# A nanobody against a ribonuclease R winged-helix domain

The nanobody covers a largely helical surface on a ribonuclease R winged-helix domain-containing protein from Priestia, where acidic and basic side chains lie among nonpolar ones.

Target: MLELQENRAILEAIKECNENGKAASRDWITFNLRDISFILTNQQVRKRLDLLEVKEYIIKRRGREGTKITEKGLNYLYYLKAKQNCIINRSIY

Starting nanobody: QVQLQESGGGLVQAGGSLRLSCAKSGRTDSIKAMGWFRQAPGKEREFVAAISWSWDFTNYADSVKGRFTILRDKGMNTAYLQMNSLEPEDTAVYYCAAARRRILSSTGYDFWGQGTQVTVSS

The two are predicted to dock like this:
């Protein structure tokens, strides 16, 4: 529900940074989620990143700020986007 | 610079449907969000819907939720507003807007189209 959409937004933010050759910091993630109306504190983002790491959707860099999305995380992101489109957008086309 | 061109407006009976299009051109690589606004005569411009360009998150004004859908086609550089169950109160000039920041709110848009008229008759 809301948590799934928040997780999708977090993974999109990480993916975008990684596509530009950068690891995503918590501050950058928090800021960009706020822009799309997901108001999470930096610590709430940290907690979500910890959960995503346990599921192997992301890898945290050693001793550093920032994260990288894994292949498993990319597949999960695609699944979340496809499921939303299948259920919600069927009546549009 | 970024140019926005709306199309698809027109006259429609109440209960009907229209799809608006907004093509962006120029230096569009920096655009991270697009939105639709509308302005009826004698009223302030109001937010209708927004979409984050790459991430495909959306936001809608309460008055259009369930009836309007914002979509985008990245290959065509085009945003769409599918308007269903149209009511006379939806009559307005509809403006496309674009932002360099990834926003879904009613403010922060950098570029604006010229508008397209939508008229809903009873």
């Amino acid at each position: 529900m809301l948590e799934l959409q928040e997780n999708r937004a977090i993974l999109e933010a990480i993916k975008e940074c990684n596509e530009n050759g950068k690891a995503a910091s918590r501050d950058w993630i928090t800021f960009n989620l706020r822009d799309i109306s997901f108001i999470l504190t930096n610590q709430q983002v940290r907690k979500r990143l910890d959960l995503l790491e346990v599921k192997e959707y992301i890898i945290k860099r050693r001793g550093r700020e920032g994260t990288k999305i894994t292949e498993k995380g990319l597949n999960y992101l695609y699944y979340l986007k496809a499921k939303q489109n299948c259920i919600i957008n069927r009546s549009i086309y | 610079q970024v140019q926005l061109q709306e199309s698809g407006g027109g006259l429609v009976q109440a209960g009907g449907s229209l799809r608006l299009s907004c093509a962006k051109s120029g230096r569009t690589d920096s655009i991270k969000a697009m939105g639709w606004f509308r302005q009826a005569p004698g009223k302030e411009r109001e937010f209708v819907a927004a979409i984050s360009w790459s991430w495909d998150f959306t936001n809608y004004a309460d008055s259009v939720k369930g009836r309007f859908t914002i979509l985008r086609d990245k290959g065509m550089n085009t945003a769409y507003l599918q308007m269903n169950s149209l009511e006379p109160e939806d009559t307005a000039v509809y403006y496309c807007a674009a932002a360099r920041r990834r926003i879904l709110s009613s403010t922060g848009y950098d570029f604006w189209g010229q508008g397209t008229q939508v008229t809903v008759s009873s």

All structures and binding outcomes here come from computation, and none has been measured. Numbering runs sequentially along each chain, not by an antibody scheme. Edits are always to the nanobody, and each mutant is built from and compared with the current lead, initially the starting design.

## 1. Position 101

With R to M at position 101, the modelled interface deteriorates sharply. In the current lead, this CDR3 arginine forms a salt bridge with target D35. Methionine has no charge to offer, which probably explains why the mutant cannot be placed reliably.

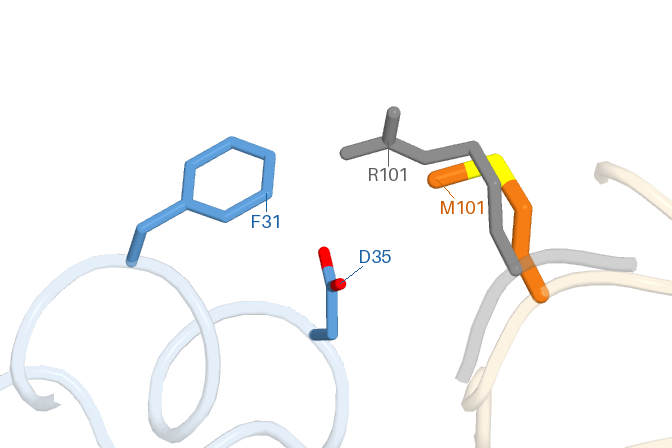
R to M at position 101 near target F31 and D35, with the old side chain gray, the new one orange and target residues blue. Here and below, any dashes link polar atoms that lie close in one sampled model; the text goes by what most predictions agree on, which may be fewer bonds.

## 2. Positions 54 and 57

S to E at position 54 and F to H at position 57, both in CDR2, bring a large predicted loss. S54 only grazes target K81, whereas F57 nestles against target Q5, R8, A9, I36 and F38. A polar ring may suit that partly greasy patch poorly, but with no dependable pose, neither edit can be singled out.

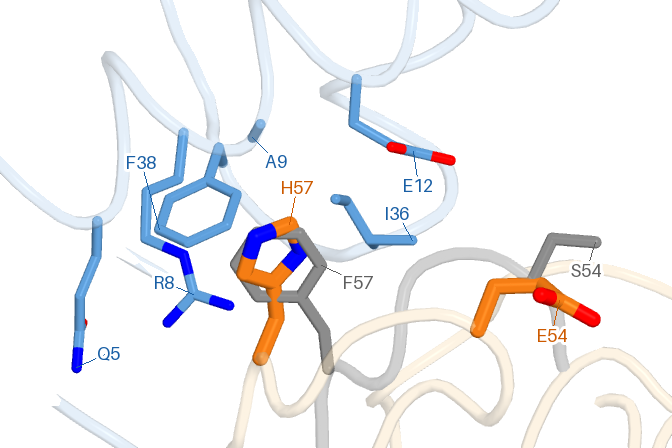
The edits at positions 54 and 57 near target R8, A9, I36 and F38.

## 3. Positions 52 and 57

S to R at position 52 with F to W at position 57 makes a far poorer predicted binder. CDR2's S52 brushes target I36, which F57 also contacts. Both replacements are bulkier, so crowding is plausible, though the placement is too uncertain to confirm it.

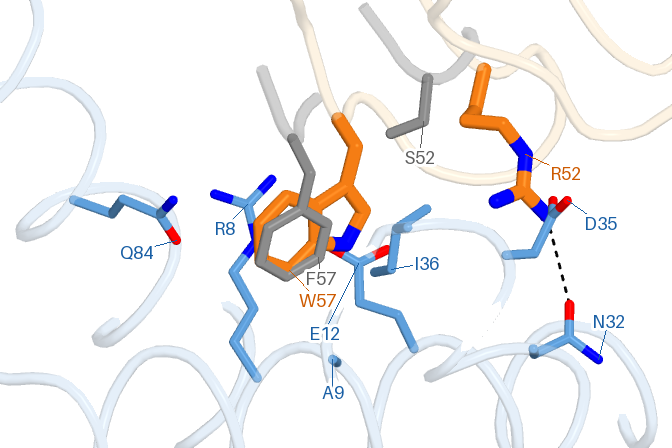
The edits at positions 52 and 57 near target R8, A9, D35 and I36.

## 4. Positions 103 and 109

After I to L at position 103 and Y to W at position 109, the modelled interaction is essentially unchanged. Within CDR3, residue 103 still skims target D35, and neither ring at 109 engages the target consistently. Nanobody R102 loses contact with target I36 at no evident net cost. The starting design remains the current lead.

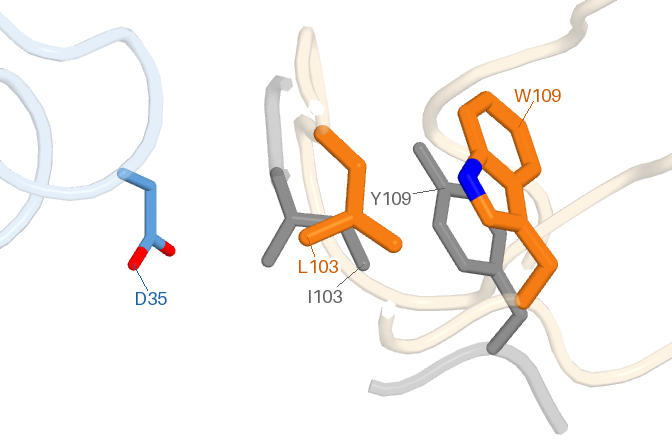
The edits at positions 103 and 109, with target D35.

## 5. Positions 55 and 103

W to N at position 55 and I to T at position 103 leave the modelled interaction much weaker, with no trustworthy pose. CDR2's W55 lies against target E12, A13, E16 and I36, hydrogen bonds to E16, and reaches R8 through a backbone hydrogen bond. Losing this broad ring seems costlier than changing the peripheral I103, but the edits are confounded.

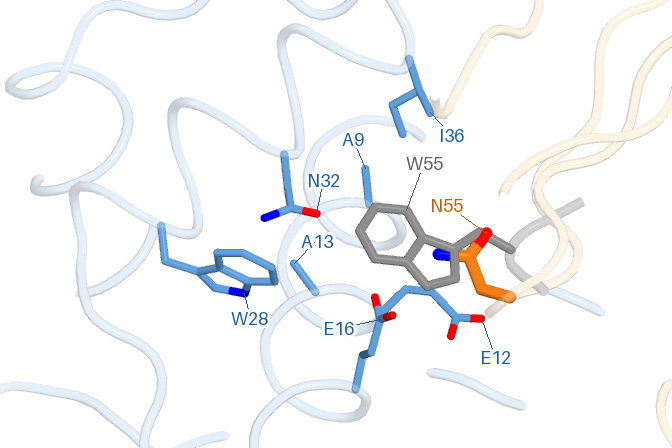
W to N at position 55 near target E12, A13, E16 and I36.

## 6. Positions 55 and 103

The predicted loss is large for W to Y at position 55 with I to T at position 103. No convincing pose emerges. Tyrosine is aromatic and can donate a hydrogen bond, but its shape may not reproduce tryptophan's fit against target E16. T103 could also contribute.

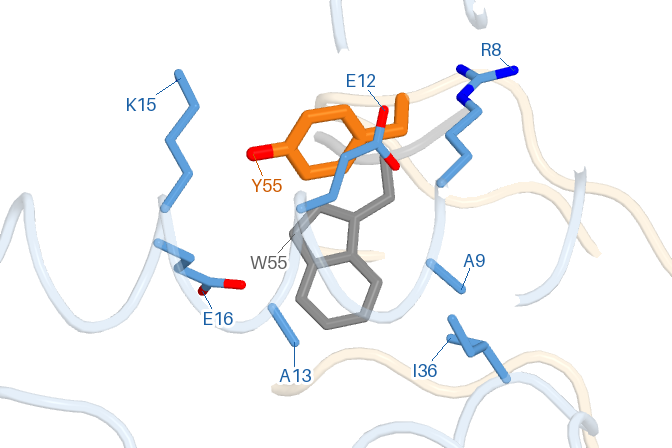
W to Y at position 55 near target E12, A13, E16 and I36.

## 7. Position 57

F to L at position 57 gives a poorer predicted binder, whose placement is uncertain. Leucine is nonpolar but lacks a flat ring, so hydrophobicity alone seems insufficient for the patch around target A9, I36 and F38.

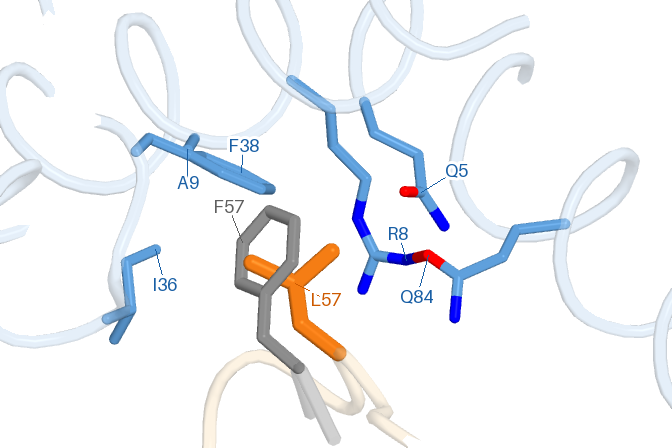
F to L at position 57 near target R8, A9, I36 and F38.

## 8. Positions 54 and 105

With S to P at position 54 and S to R at position 105, the modelled interface improves. In CDR3, a serine without a stable partner gives way to an arginine that forms a salt bridge with target D35. The nanobody shifts, P54 gains a backbone hydrogen bond to target K81, and nanobody I51, D56 and L71 meet target C86. Either edit could be responsible, and both enter the current lead.

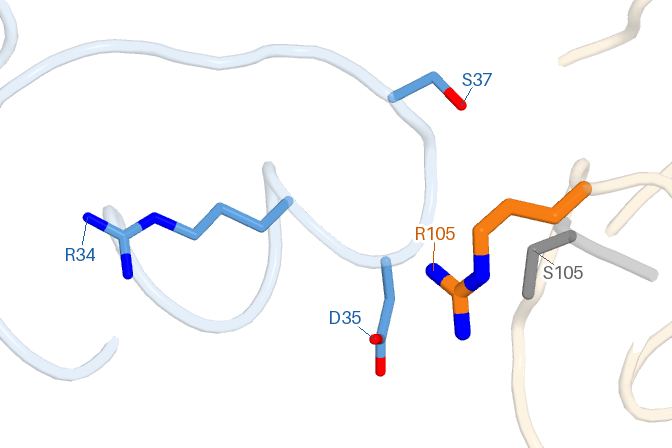
S to R at position 105 near target R34, D35 and S37.

## 9. Position 103

I to L at position 103 yields neither a predicted gain nor a loss. Leucine rests more fully against target D35 than isoleucine does, but that contact apparently adds little. The edit is not kept.

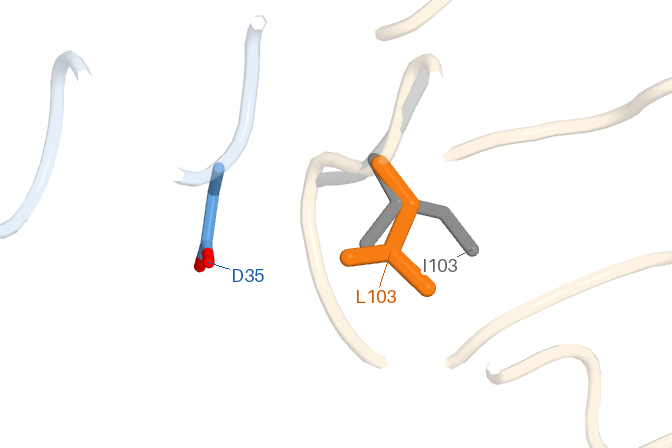
I to L at position 103 beside target D35.

## 10. Position 56

D to G at position 56 weakens the modelled interaction. This CDR2 residue loses its backbone hydrogen bond to target R8 and its contact with target C86. The pose moves, separating nanobody I51 from C86 and breaking P54's bond to target K81 and W55's packing on target E16, although R102 gains a hydrogen bond to target N32. Glycine's flexibility may unsettle the loop.

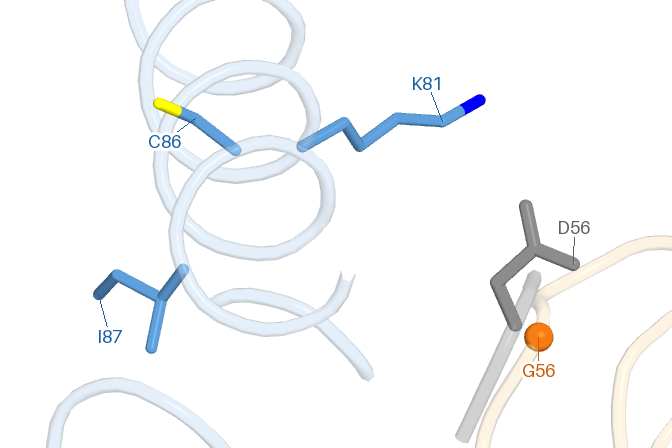
D to G at position 56 near target K81, C86 and I87.

## 11. Position 57

A large predicted loss follows F to R at position 57, and the pose becomes unreliable. Arginine would put positive charge beside target R8 while removing the ring from target I36 and F38, and both effects are probably unfavorable.

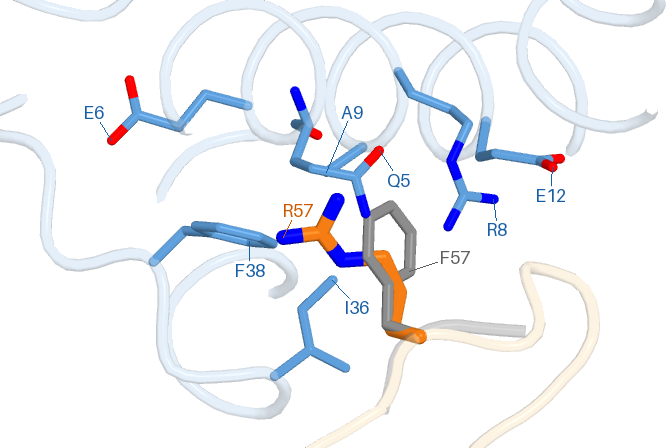
F to R at position 57, laid onto the earlier design's pose, near target R8, I36 and F38.

## 12. Position 55

W to N at position 55, on its own, makes the modelled interface deteriorate. Asparagine retains the backbone bond to target R8 and contact with E12, but gives up A13, E16, N32 and I36. Nanobody F57 trades target Q5 for E12, and nanobody N59 meets target S37, evidently without compensating. The small amide seems unable to span tryptophan's site.

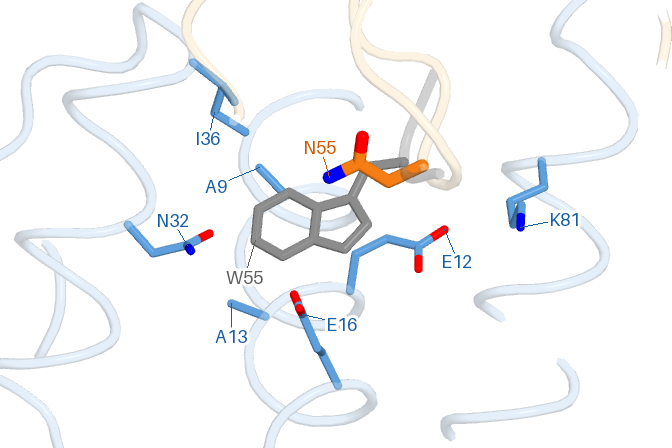
W to N at position 55 near target E12, A13, E16, N32 and I36.

## 13. Positions 102 and 103

R to H at position 102 with I to L at position 103 produces a better predicted binder. In CDR3, R102's salt bridge to target E16 and contact with target I36 give way to a histidine hydrogen bond to E16. CDR1's K32 regains a salt bridge with E16, perhaps because histidine leaves it room, and L103 settles against target D35. Leucine alone made no difference in mutant 9, which points to histidine or the combination. Both edits join the current lead.

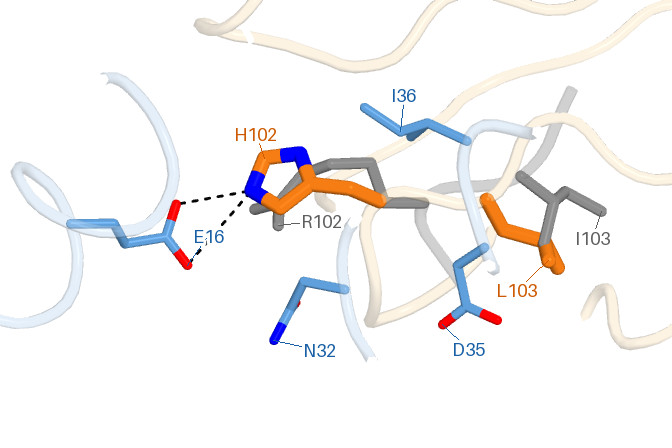
The edits at positions 102 and 103 near target E16, N32, D35 and I36.

## 14. Position 52

The modelled interaction gets much weaker with S to M at position 52. Serine only just reaches target I36, yet the mutant has no credible pose. Together with the arginine in mutant 3, this suggests there is little room for a long side chain.

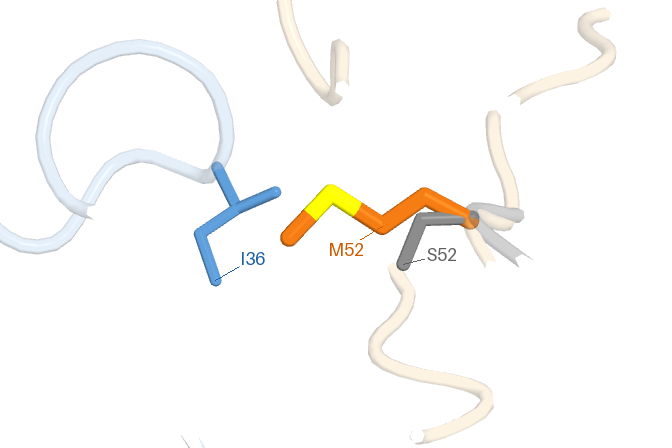
S to M at position 52, laid onto the earlier design's pose, beside target I36.

## 15. Position 54

P to S at position 54 brings a predicted gain. The backbone bond to target K81 gives way to glancing contacts with target E12, E16 and K81. As the pose shifts, nanobody R101 meets target F31, while D56 and L71 leave target C86 and L71 also leaves I88. These contacts do not readily explain the gain. Serine returns to the current lead, hinting that R105 drove mutant 8's improvement.

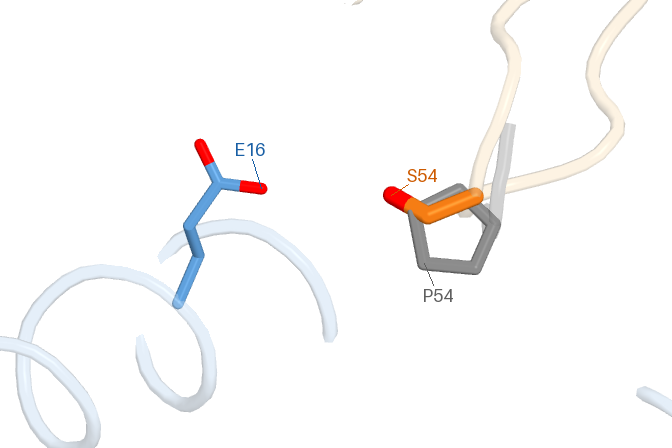
P to S at position 54 near target E16.

## 16. Positions 54 and 55

S to F at position 54 and W to F at position 55 make a much poorer predicted binder. F54 merely grazes target E12 and K81. F55 keeps the backbone bond to target R8 and lies against E12 and E16, but loses A13, N32, I36 and the hydrogen bond to E16. The smaller ring at 55 and the added bulk at 54 may both matter.

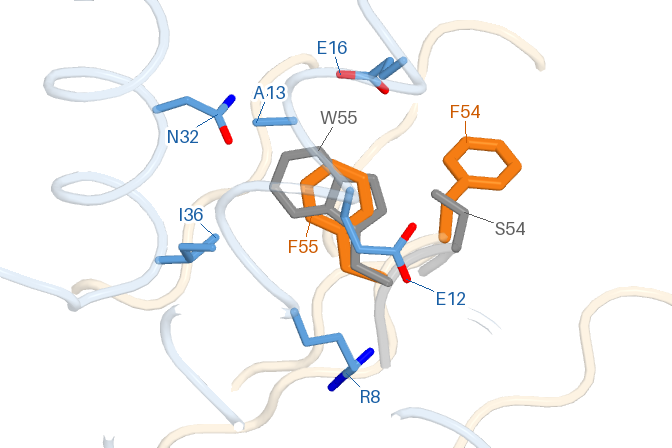
The edits at positions 54 and 55 near target E12, A13, E16 and I36.

## 17. Positions 55 and 105

With W to Y at position 55 and R to T at position 105, the modelled interface deteriorates severely. Tryptophan's fit against target E16 and arginine's salt bridge with target D35 are removed together. No reliable pose remains to show which matters more.

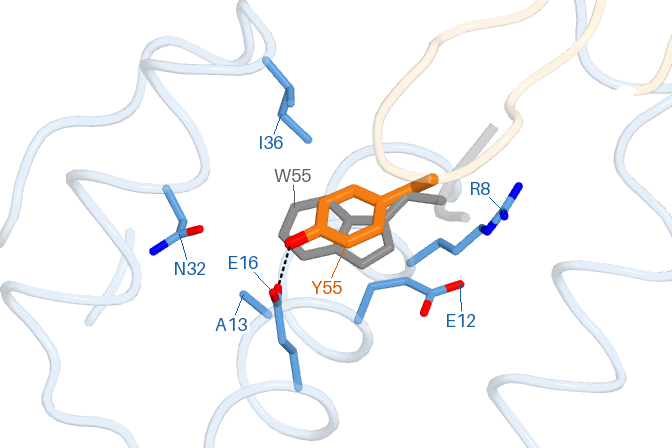
W to Y at position 55 near target E12, A13, E16 and I36.

## 18. Positions 33 and 55

A to S at position 33 plus W to F at position 55 results in a predicted loss. CDR1's residue 33 makes no lasting target contact either way. F55 preserves most of tryptophan's contacts but loses target N32 and, lacking a ring NH, the hydrogen bond to target E16. That is the likelier cause, though S33 is not tested separately.

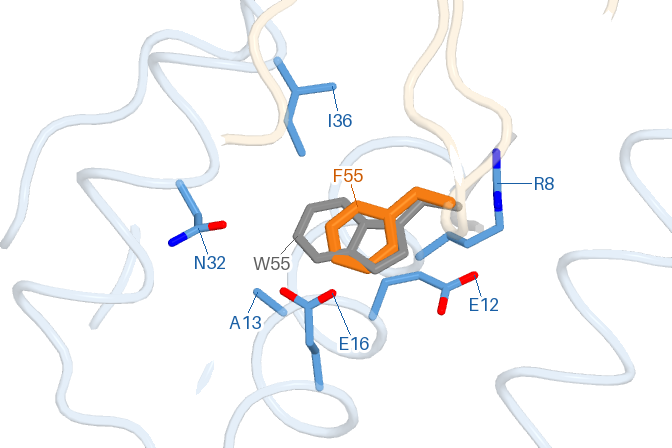
W to F at position 55 near target E12, A13, E16, N32 and I36.

## What this target wants from a binder

The best design is mutant 15, which differs from the start by H102, L103 and R105. It is a far better predicted binder, with moderate confidence in its modelled interface.

Final nanobody: QVQLQESGGGLVQAGGSLRLSCAKSGRTDSIKAMGWFRQAPGKEREFVAAISWSWDFTNYADSVKGRFTILRDKGMNTAYLQMNSLEPEDTAVYYCAAARRHLLRSTGYDFWGQGTQVTVSS

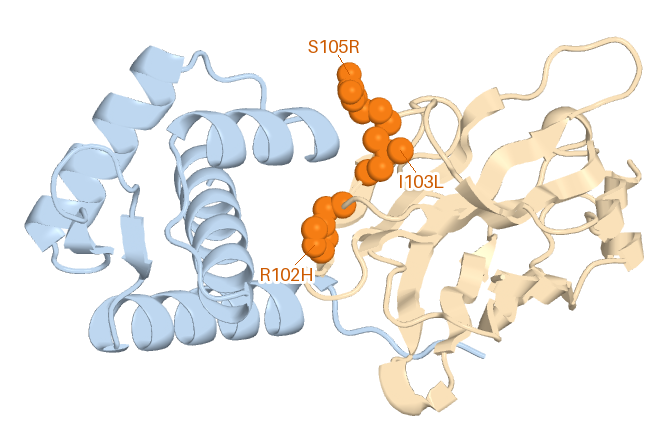
The final complex, with the target pale blue, the nanobody pale orange and side chains that differ from the start as orange spheres.

In CDR2, the predictions favor tryptophan at 55, whose broad ring covers target E12, A13, E16, N32 and I36 and can donate a hydrogen bond to E16. They favor phenylalanine at 57, against target Q5, R8, A9, I36 and F38. Every mutant replacing either ring fares worse.

They also favor complementary partners for the target's acidic residues: nanobody R101 and R105 for D35, and K32 and H102 for E16. Nanobody L104 adds a backbone hydrogen bond to target D35 and contact with I36, though it is never varied. Position 103 accepts leucine or isoleucine.

The predictions argue for keeping small serines at 52 and 54, and aspartate at 56, which ends with a backbone hydrogen bond to target Q84. The changes to avoid are long side chains at 52, glycine at 56, loss of the charge at 101, and smaller or differently shaped substitutes for W55 and F57.